# Substitutions in a minibinder against a PilZ domain-containing protein

The target is a PilZ domain-containing protein from Priestia.

Target sequence: MQYRRNEGFRFQFEKPVKGLFSIIRRNGKQVQSRSGSVTVIDISPNGLRLQSPLELPIETNQKIEISVSFTINSTKLSYKGTILWKRPVQESFQYGISLENEEDERQEIIDEIKLYQKRLKKE

Starting minibinder: MEEFIKQLSPNAQKIVKEVQKEVKKIEKDLVKLVKEEGKTSRQINKIFEKIKKKELKKYKGTKEDLKLLIRVVEMIQLDALILIFEEAKQ

Predicted complex (target, then binder):
Amino acid sequence: MQYRRNEGFRFQFEKPVKGLFSIIRRNGKQVQSRSGSVTVIDISPNGLRLQSPLELPIETNQKIEISVSFTINSTKLSYKGTILWKRPVQESFQYGISLENEEDERQEIIDEIKLYQKRLKKE
Amino acid sequence: MEEFIKQLSPNAQKIVKEVQKEVKKIEKDLVKLVKEEGKTSRQINKIFEKIKKKELKKYKGTKEDLKLLIRVVEMIQLDALILIFEEAKQ
Repeated sequence: MQYRRNEGFRFQFEKPVKGLFSIIRRNGKQVQSRSGSVTVIDISPNGLRLQSPLELPIETNQKIEISVSFTINSTKLSYKGTILWKRPVQESFQYGISLENEEDERQEIIDEIKLYQKRLKKE
Repeated sequence: MEEFIKQLSPNAQKIVKEVQKEVKKIEKDLVKLVKEEGKTSRQINKIFEKIKKKELKKYKGTKEDLKLLIRVVEMIQLDALILIFEEAKQ
């Protein structure tokens, strides 16, 4: 059993996890984009790394807040966060997300990852 | 989005409607460009940028109204981009 501090914990999926995103706030103003497909590459209690073919408009001094939903085991998880950075990867883009999680949401991520890892050992 | 459109001047609202019309008119063609020709989001965004520049030239008003207009147009184009790539997956 592996114990980690919340801030240092990061888990990268062997098989990418499919999810949905939408933009919910731009430069402090509430918006609502359509939902789009996204791949969750890794996760921590406070962050996500996402991949998408879409080039989202992240320019200097533009703050974009998103909602991301995905399922690791059987429960749909949904979190809100801010896009910190964008990196081109071949014909796609990776995005680093800082999650706006409370303690119970951070613990939910930890518990979901522990369950996922336990299931991988049985399979 | 509708609440932001209502805050715009009548001139800016007309521009929003023209952008929506132009984007809708080419939407199916853009889906085909992504699905069949492998066009990237950057390439689709260049097409949207041309539409935005053309329609924004028609604007006359305050700087604050213009800033909101630009944000609304960019959100319309972002929604369209998401839709195009989701439909191209089929």

All structures and binding effects here are predicted by computation, not measured in a laboratory.

## I82Y

Is this binder's predicted affinity improved by I82Y?

Result: It appears not; binding worsens greatly. In the starting design, our baseline, Ile82 on the binder's fourth helix nestles against the target's Phe21, Arg34 and Leu54. With tyrosine, no reliable complex is predicted. This largely hydrophobic spot probably lacks room for a big ring with a polar tip.

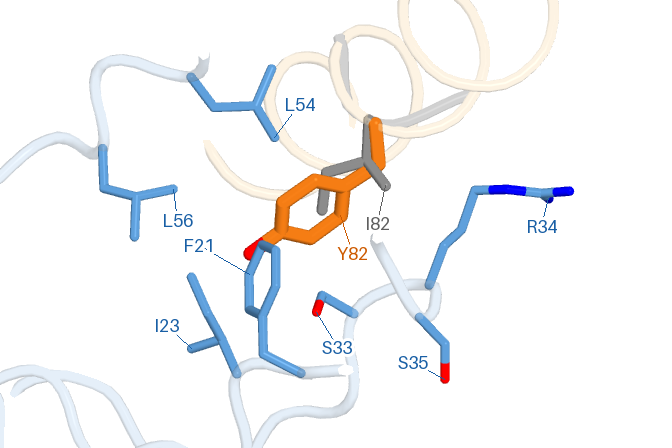
I82Y overlaid on the baseline pose, with the old side chain gray, the new one orange, and target residues including Phe21, Arg34 and Leu54 blue. Only one of the repeated predictions is pictured each time, with dashes for its possible hydrogen bonds; some don't hold up in repeat predictions, and the text doesn't count them.

## E86S

Should the E86S candidate be considered a downgrade from the baseline?

Result: Yes, a predicted downgrade. Glu86, late in the fourth helix, lies against target Gly36 and hydrogen-bonds to both the backbone and side chain of Ser37. Serine makes no lasting contact, presumably being too short to reach this strand. Nearby, the binder's Ile82, Phe85 and Lys89 lose their respective contacts with Phe21, Pro53 and Ser37.

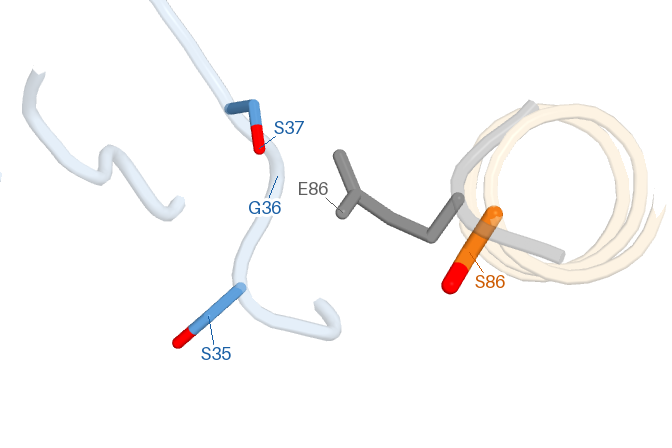
E86S beside target Ser35, Gly36 and Ser37.

## L78Y+E86H

Is modelled binding preserved, improved, or reduced following L78Y+E86H?

Result: Sharply reduced. In the baseline, Leu78 on the fourth helix touches the target's nonpolar Ile23 and Pro57, while Glu86 bonds to Ser37. The candidate cannot be placed on the target with confidence. Either new ring might fit poorly, but their effects cannot be separated.

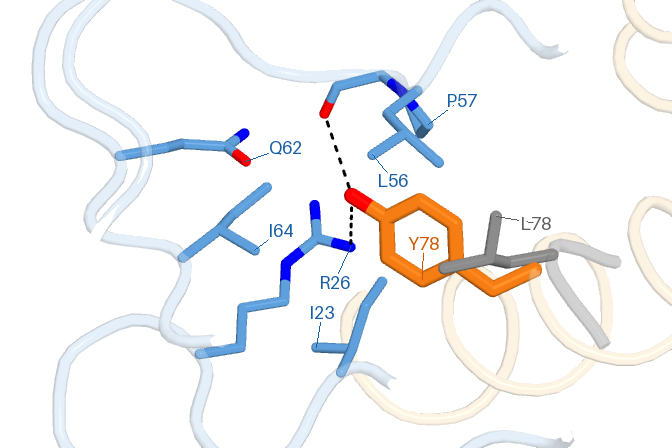
L78Y near target Ile23, Leu56 and Pro57.

## S41R+D79W

Good or bad for predicted binding: S41R+D79W?

Result: Very bad. Both original residues hydrogen-bond to the target's backbone: Ser41, on the third helix, at Pro53 and Glu55, and Asp79, on the fourth, at Arg34. No convincing bound arrangement remains. Such bonds require a close approach, which either bulky replacement could prevent.

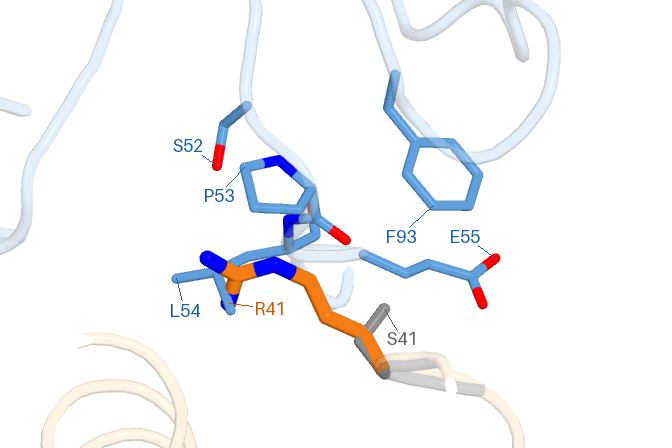
S41R overlaid on the baseline pose, near target Pro53, Leu54 and Glu55.

## L78Y+L83W

Is this binder improved by L78Y+L83W?

Result: It appears not; predicted binding worsens. Tyr78 keeps leucine's contact with target Pro57 but loses Ile23. Farther along the same helix, Trp83 rests against target Arg34, as Leu83 does. Poorer hydrophobic packing at Ile23 is a plausible cause, although neither substitution is tested alone.

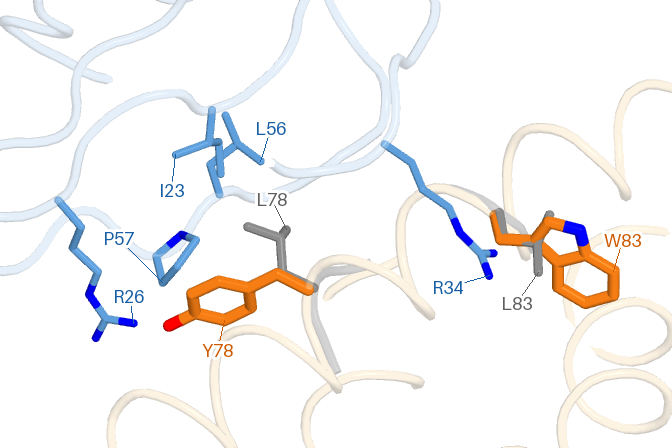
L78Y+L83W with target Ile23, Arg34 and Pro57.

## R42Y

Does R42Y count as a downgrade from the baseline?

Result: Yes, a large one in the predictions. Arg42, on the binder's third helix, forms a salt bridge with target Glu55 and leans on Phe93. The tyrosine candidate has no dependable binding position. A neutral ring cannot pair charges with Glu55, which may explain the loss.

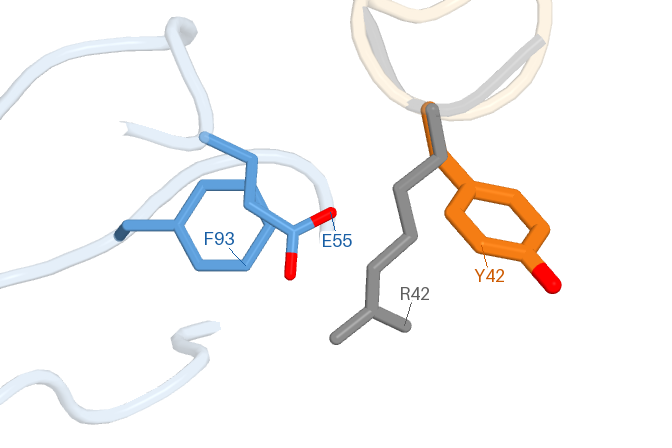
R42Y overlaid on the baseline pose, beside target Glu55 and Phe93.

## L81Y

Does L81Y preserve, improve, or reduce computed binding?

Result: It reduces binding greatly. Leu81, on the fourth helix, touches target Leu54. Tyrosine keeps that contact and also reaches Glu55, hydrogen-bonding to its backbone. However, the binder's Phe4, Ser41 and Arg42 lose their respective packing against Gln30, Leu54 and Glu55. The larger ring seems to gain its hydrogen bond at the expense of the surrounding fit.

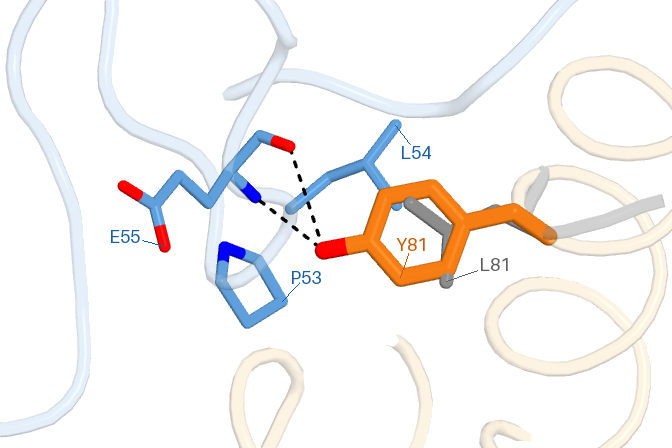
L81Y beside target Pro53, Leu54 and Glu55.

## S41W

Good or bad for binding: S41W?

Result: Predicted to be very bad. The binder's small Ser41 sits against target Leu54 and bonds to the backbone on either side of it. With tryptophan, the modelled complex becomes uncertain. As with the earlier pair containing S41R, there is probably too little space for a large side chain beside this loop.

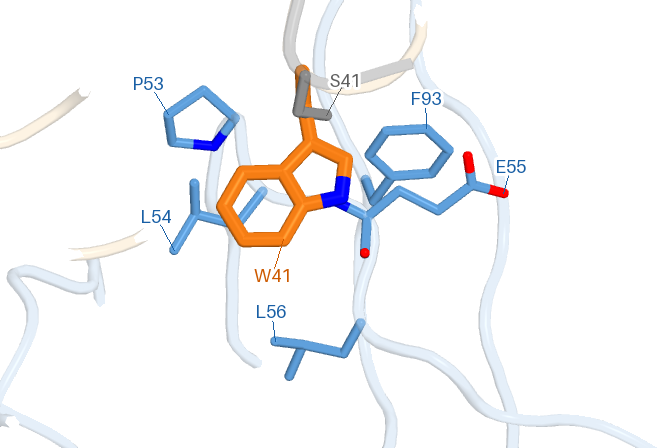
S41W overlaid on the baseline pose, near target Pro53, Leu54 and Glu55.

## F85N

Does F85N make this a better binder?

Result: It appears not; modelled binding weakens. Phe85, on the fourth helix, covers target Pro53 and Leu54. Asparagine reaches only Leu54, and the binder's Arg42 stops packing against Glu55. A small polar amide is likely a poor substitute for a broad ring on this nonpolar surface.

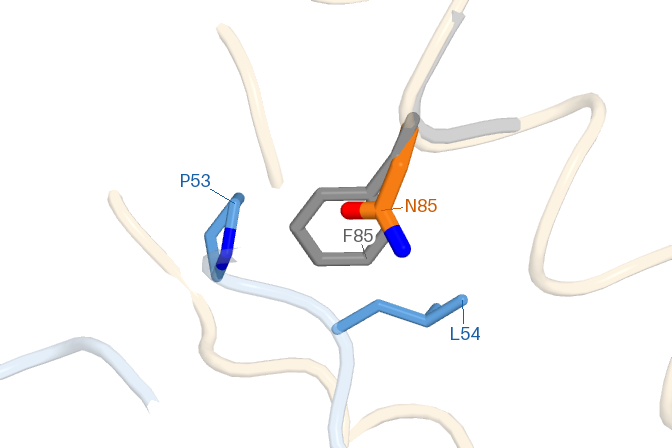
F85N beside target Pro53 and Leu54.

## D79V

Should we regard the D79V candidate as a downgrade?

Result: Yes, a steep predicted downgrade. The binder's Asp79 lies against target Ser33 and Arg34 and hydrogen-bonds to the latter's backbone. Valine yields no trustworthy complex. Its side chain cannot form hydrogen bonds, so it may leave that backbone without a partner.

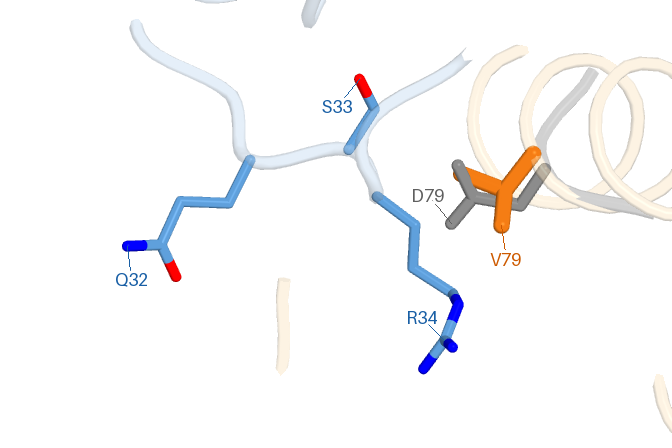
D79V near target Gln32, Ser33 and Arg34.

## D79N+I82V

Is expected binding preserved, improved, or reduced following D79N+I82V?

Result: Greatly reduced. Both substitutions look mild, yet the binder's placement becomes unreliable. Asparagine removes a negative charge beside target Arg34, and valine shortens the side chain that meets Phe21 and Leu54. Either or both could be responsible, suggesting that this region is sensitive even to conservative changes.

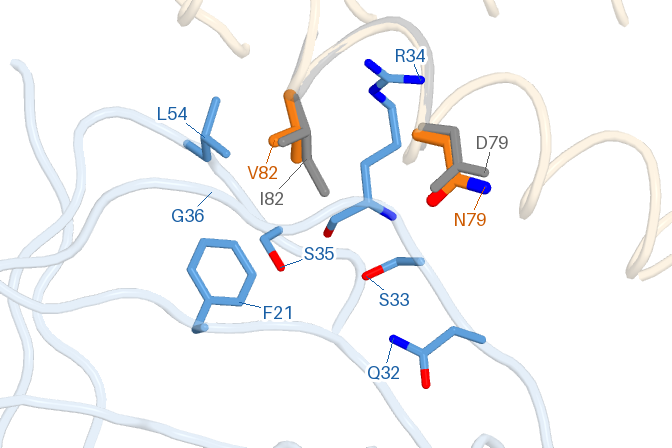
D79N+I82V overlaid on the baseline pose, near target Phe21, Arg34 and Leu54.

## L78K+K89T

Good or bad for modelled binding: L78K+K89T?

Result: Very bad. Lysine brings a charge to where Leu78 meets the target's hydrophobic Ile23 and Pro57. Threonine shortens residue 89, near the binder's end, which otherwise hydrogen-bonds to target Ser37. No credible complex emerges. Burying a charge is usually costly, but the share due to each substitution is unknown.

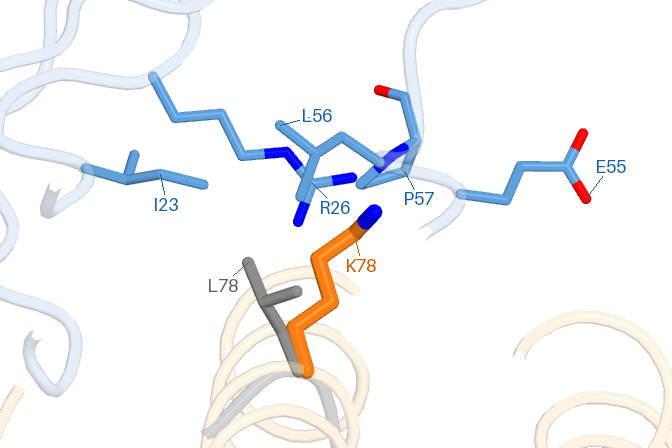
L78K overlaid on the baseline pose, near target Ile23, Arg26 and Pro57.

## L78I

Is this binder improved by L78I?

Result: It appears so; predicted binding improves greatly. Isoleucine touches target Ile23 and Pro57, just as leucine does. Elsewhere, the binder's Asn45 gains a hydrogen bond to the Glu55 backbone, and its Gln77 meets Pro57. Binder Arg71 no longer sits near the like charge of target Lys29, while Phe4 loses contact with target Gln30.

Isoleucine branches closer to the backbone than leucine, and that shape may seat the helix better, though the unchanged partners at position 78 cannot themselves explain the gain. L78I is carried forward into the baseline.

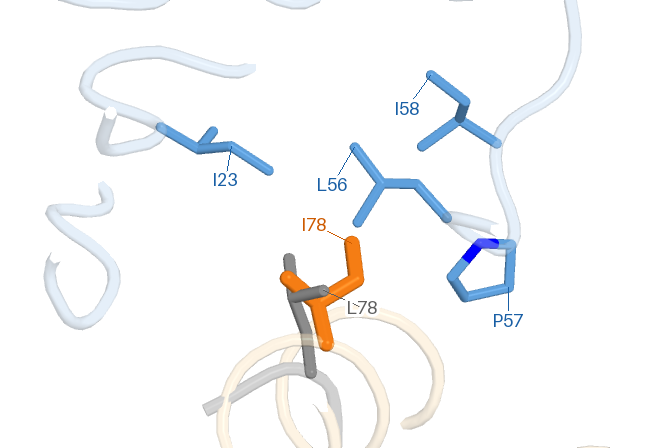
L78I among target Ile23, Leu56, Pro57 and Ile58.

## R42Y+M75L

Is R42Y+M75L a downgrade from the baseline that now carries L78I?

Result: Yes, a large computed downgrade. Tyr42 only grazes target Glu55, giving up arginine's salt bridge and its contact with Phe93. On the fourth helix, Leu75 touches target Val31, as methionine does. Since R42Y alone also fares badly, it is the likelier cause.

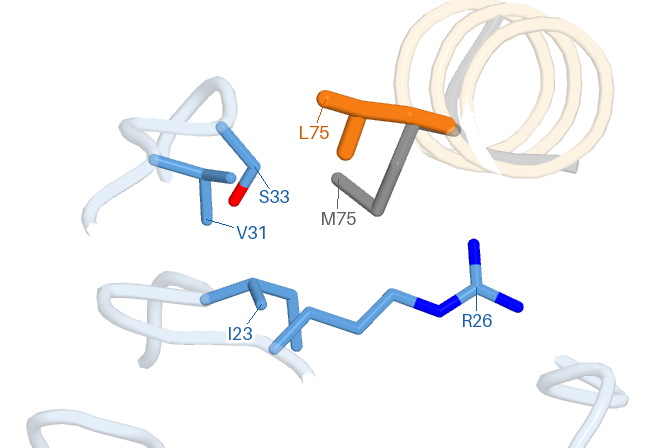
M75L near target Ile23, Val31 and Ser33.

## E86Q

Is predicted binding preserved, improved, or reduced following E86Q?

Result: Preserved, at about the same level. Glutamine trades glutamate's hydrogen bonds with target Ser37 for one to the Ser35 backbone. The binder's Lys89 also lets go of Ser37, and its Asp79 loses contact with Ser33. Set beside E86S, this suggests that a polar side chain's reach matters more here than its charge. The baseline keeps Glu86.

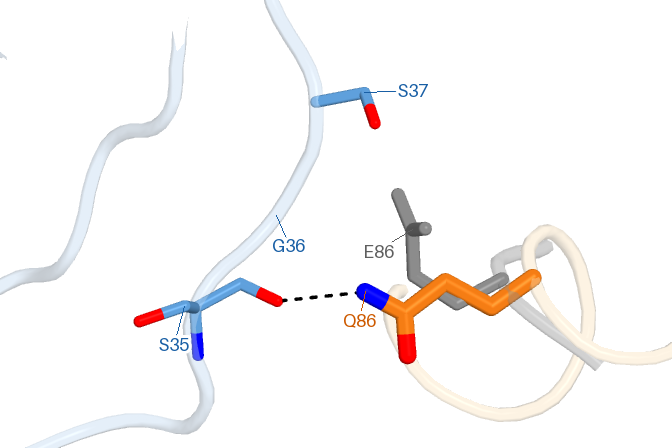
E86Q beside target Ser35, Gly36 and Ser37.

## F4L+R71M

Good or bad for binding: F4L+R71M?

Result: Good, according to the prediction. On the first helix, Leu4 keeps phenylalanine's contact with target Lys29 but drops Val31. On the fourth, Arg71 touches target Arg26 and bonds to it through the binder's backbone; Met71 instead lies against both Arg26 and Lys29. The binder's Leu68 also reaches Lys29.

Neutral methionine may suit these positive residues because it can pack along their carbon chains without repulsion, but neither substitution can be credited separately. Both join L78I in the baseline.

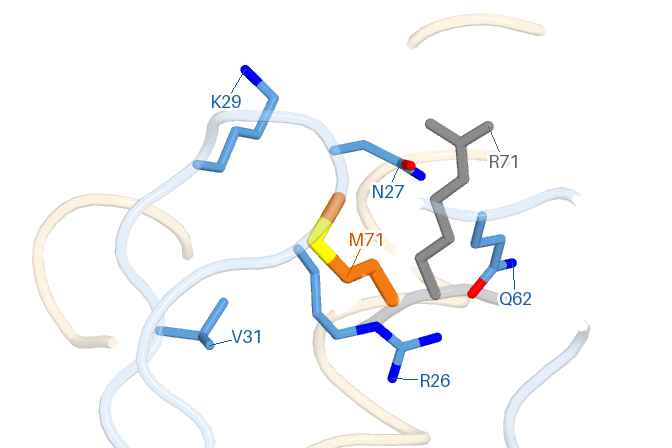
R71M near target Arg26, Lys29 and Val31.

## Q7W

Does Q7W improve this binder?

Result: It appears not; computed binding worsens. Gln7, on the first helix, only brushes target Lys29, and tryptophan finds no stable partner. Elsewhere, the binder's Leu81 gains contact with Leu54 while its Gln77 loses Pro57. These shifts do not clearly explain the decline, and Gln7 stays.

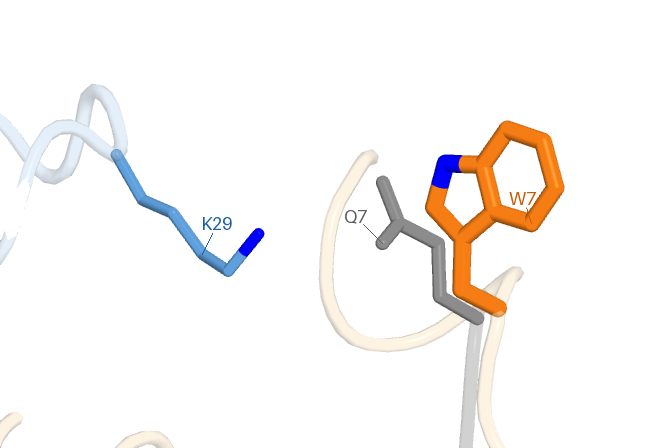
Q7W near target Lys29.

## F4L+R71M+L78I and what the target wants

The best design overall carries F4L+R71M+L78I. It ranks far above the start in predicted binding, and its interface is modelled with confidence.

Final sequence: MEELIKQLSPNAQKIVKEVQKEVKKIEKDLVKLVKEEGKTSRQINKIFEKIKKKELKKYKGTKEDLKLLIMVVEMIQIDALILIFEEAKQ

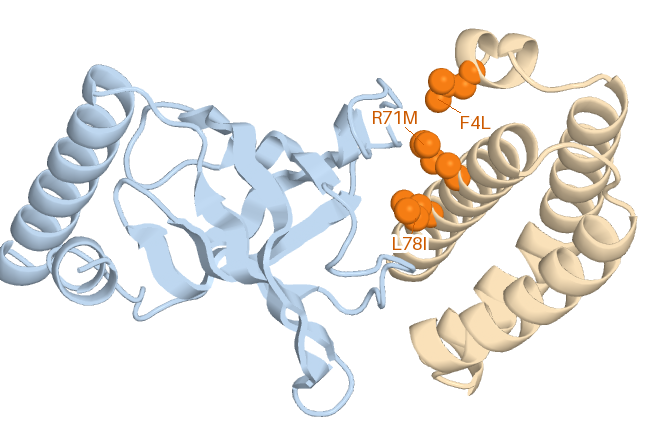
The final complex, with the target pale blue, the binder pale orange, and the side chains of F4L+R71M+L78I as orange spheres.

The predictions favor a closely fitted hydrophobic face on the binder's fourth helix: isoleucine at 78 against target Ile23 and Pro57, isoleucine at 82 against Phe21 and Arg34, and phenylalanine at 85 over Pro53 and Leu54. Leucine is preferred to tyrosine at 81. Near target Arg26 and Lys29, the uncharged combination of Leu4 and Met71 is favored.

Around that face, they favor polar side chains of the right length. The binder's small Ser41 and Asp79 bond to the backbone of target loops, and its Arg42 pairs with target Glu55. Position 86 accepts glutamate or glutamine, both long enough to reach the target between Ser35 and Ser37.

The predictions argue against bulky rings at binder positions 7, 41, 81 and 82, losing the positive charge at 42, valine at 79, and short polar residues at 85 or 86. Tyrosine and lysine at 78 also look unpromising, though both appear only in pairs. Overall, this target seems to reward matching shape and well-placed polar groups more than added size.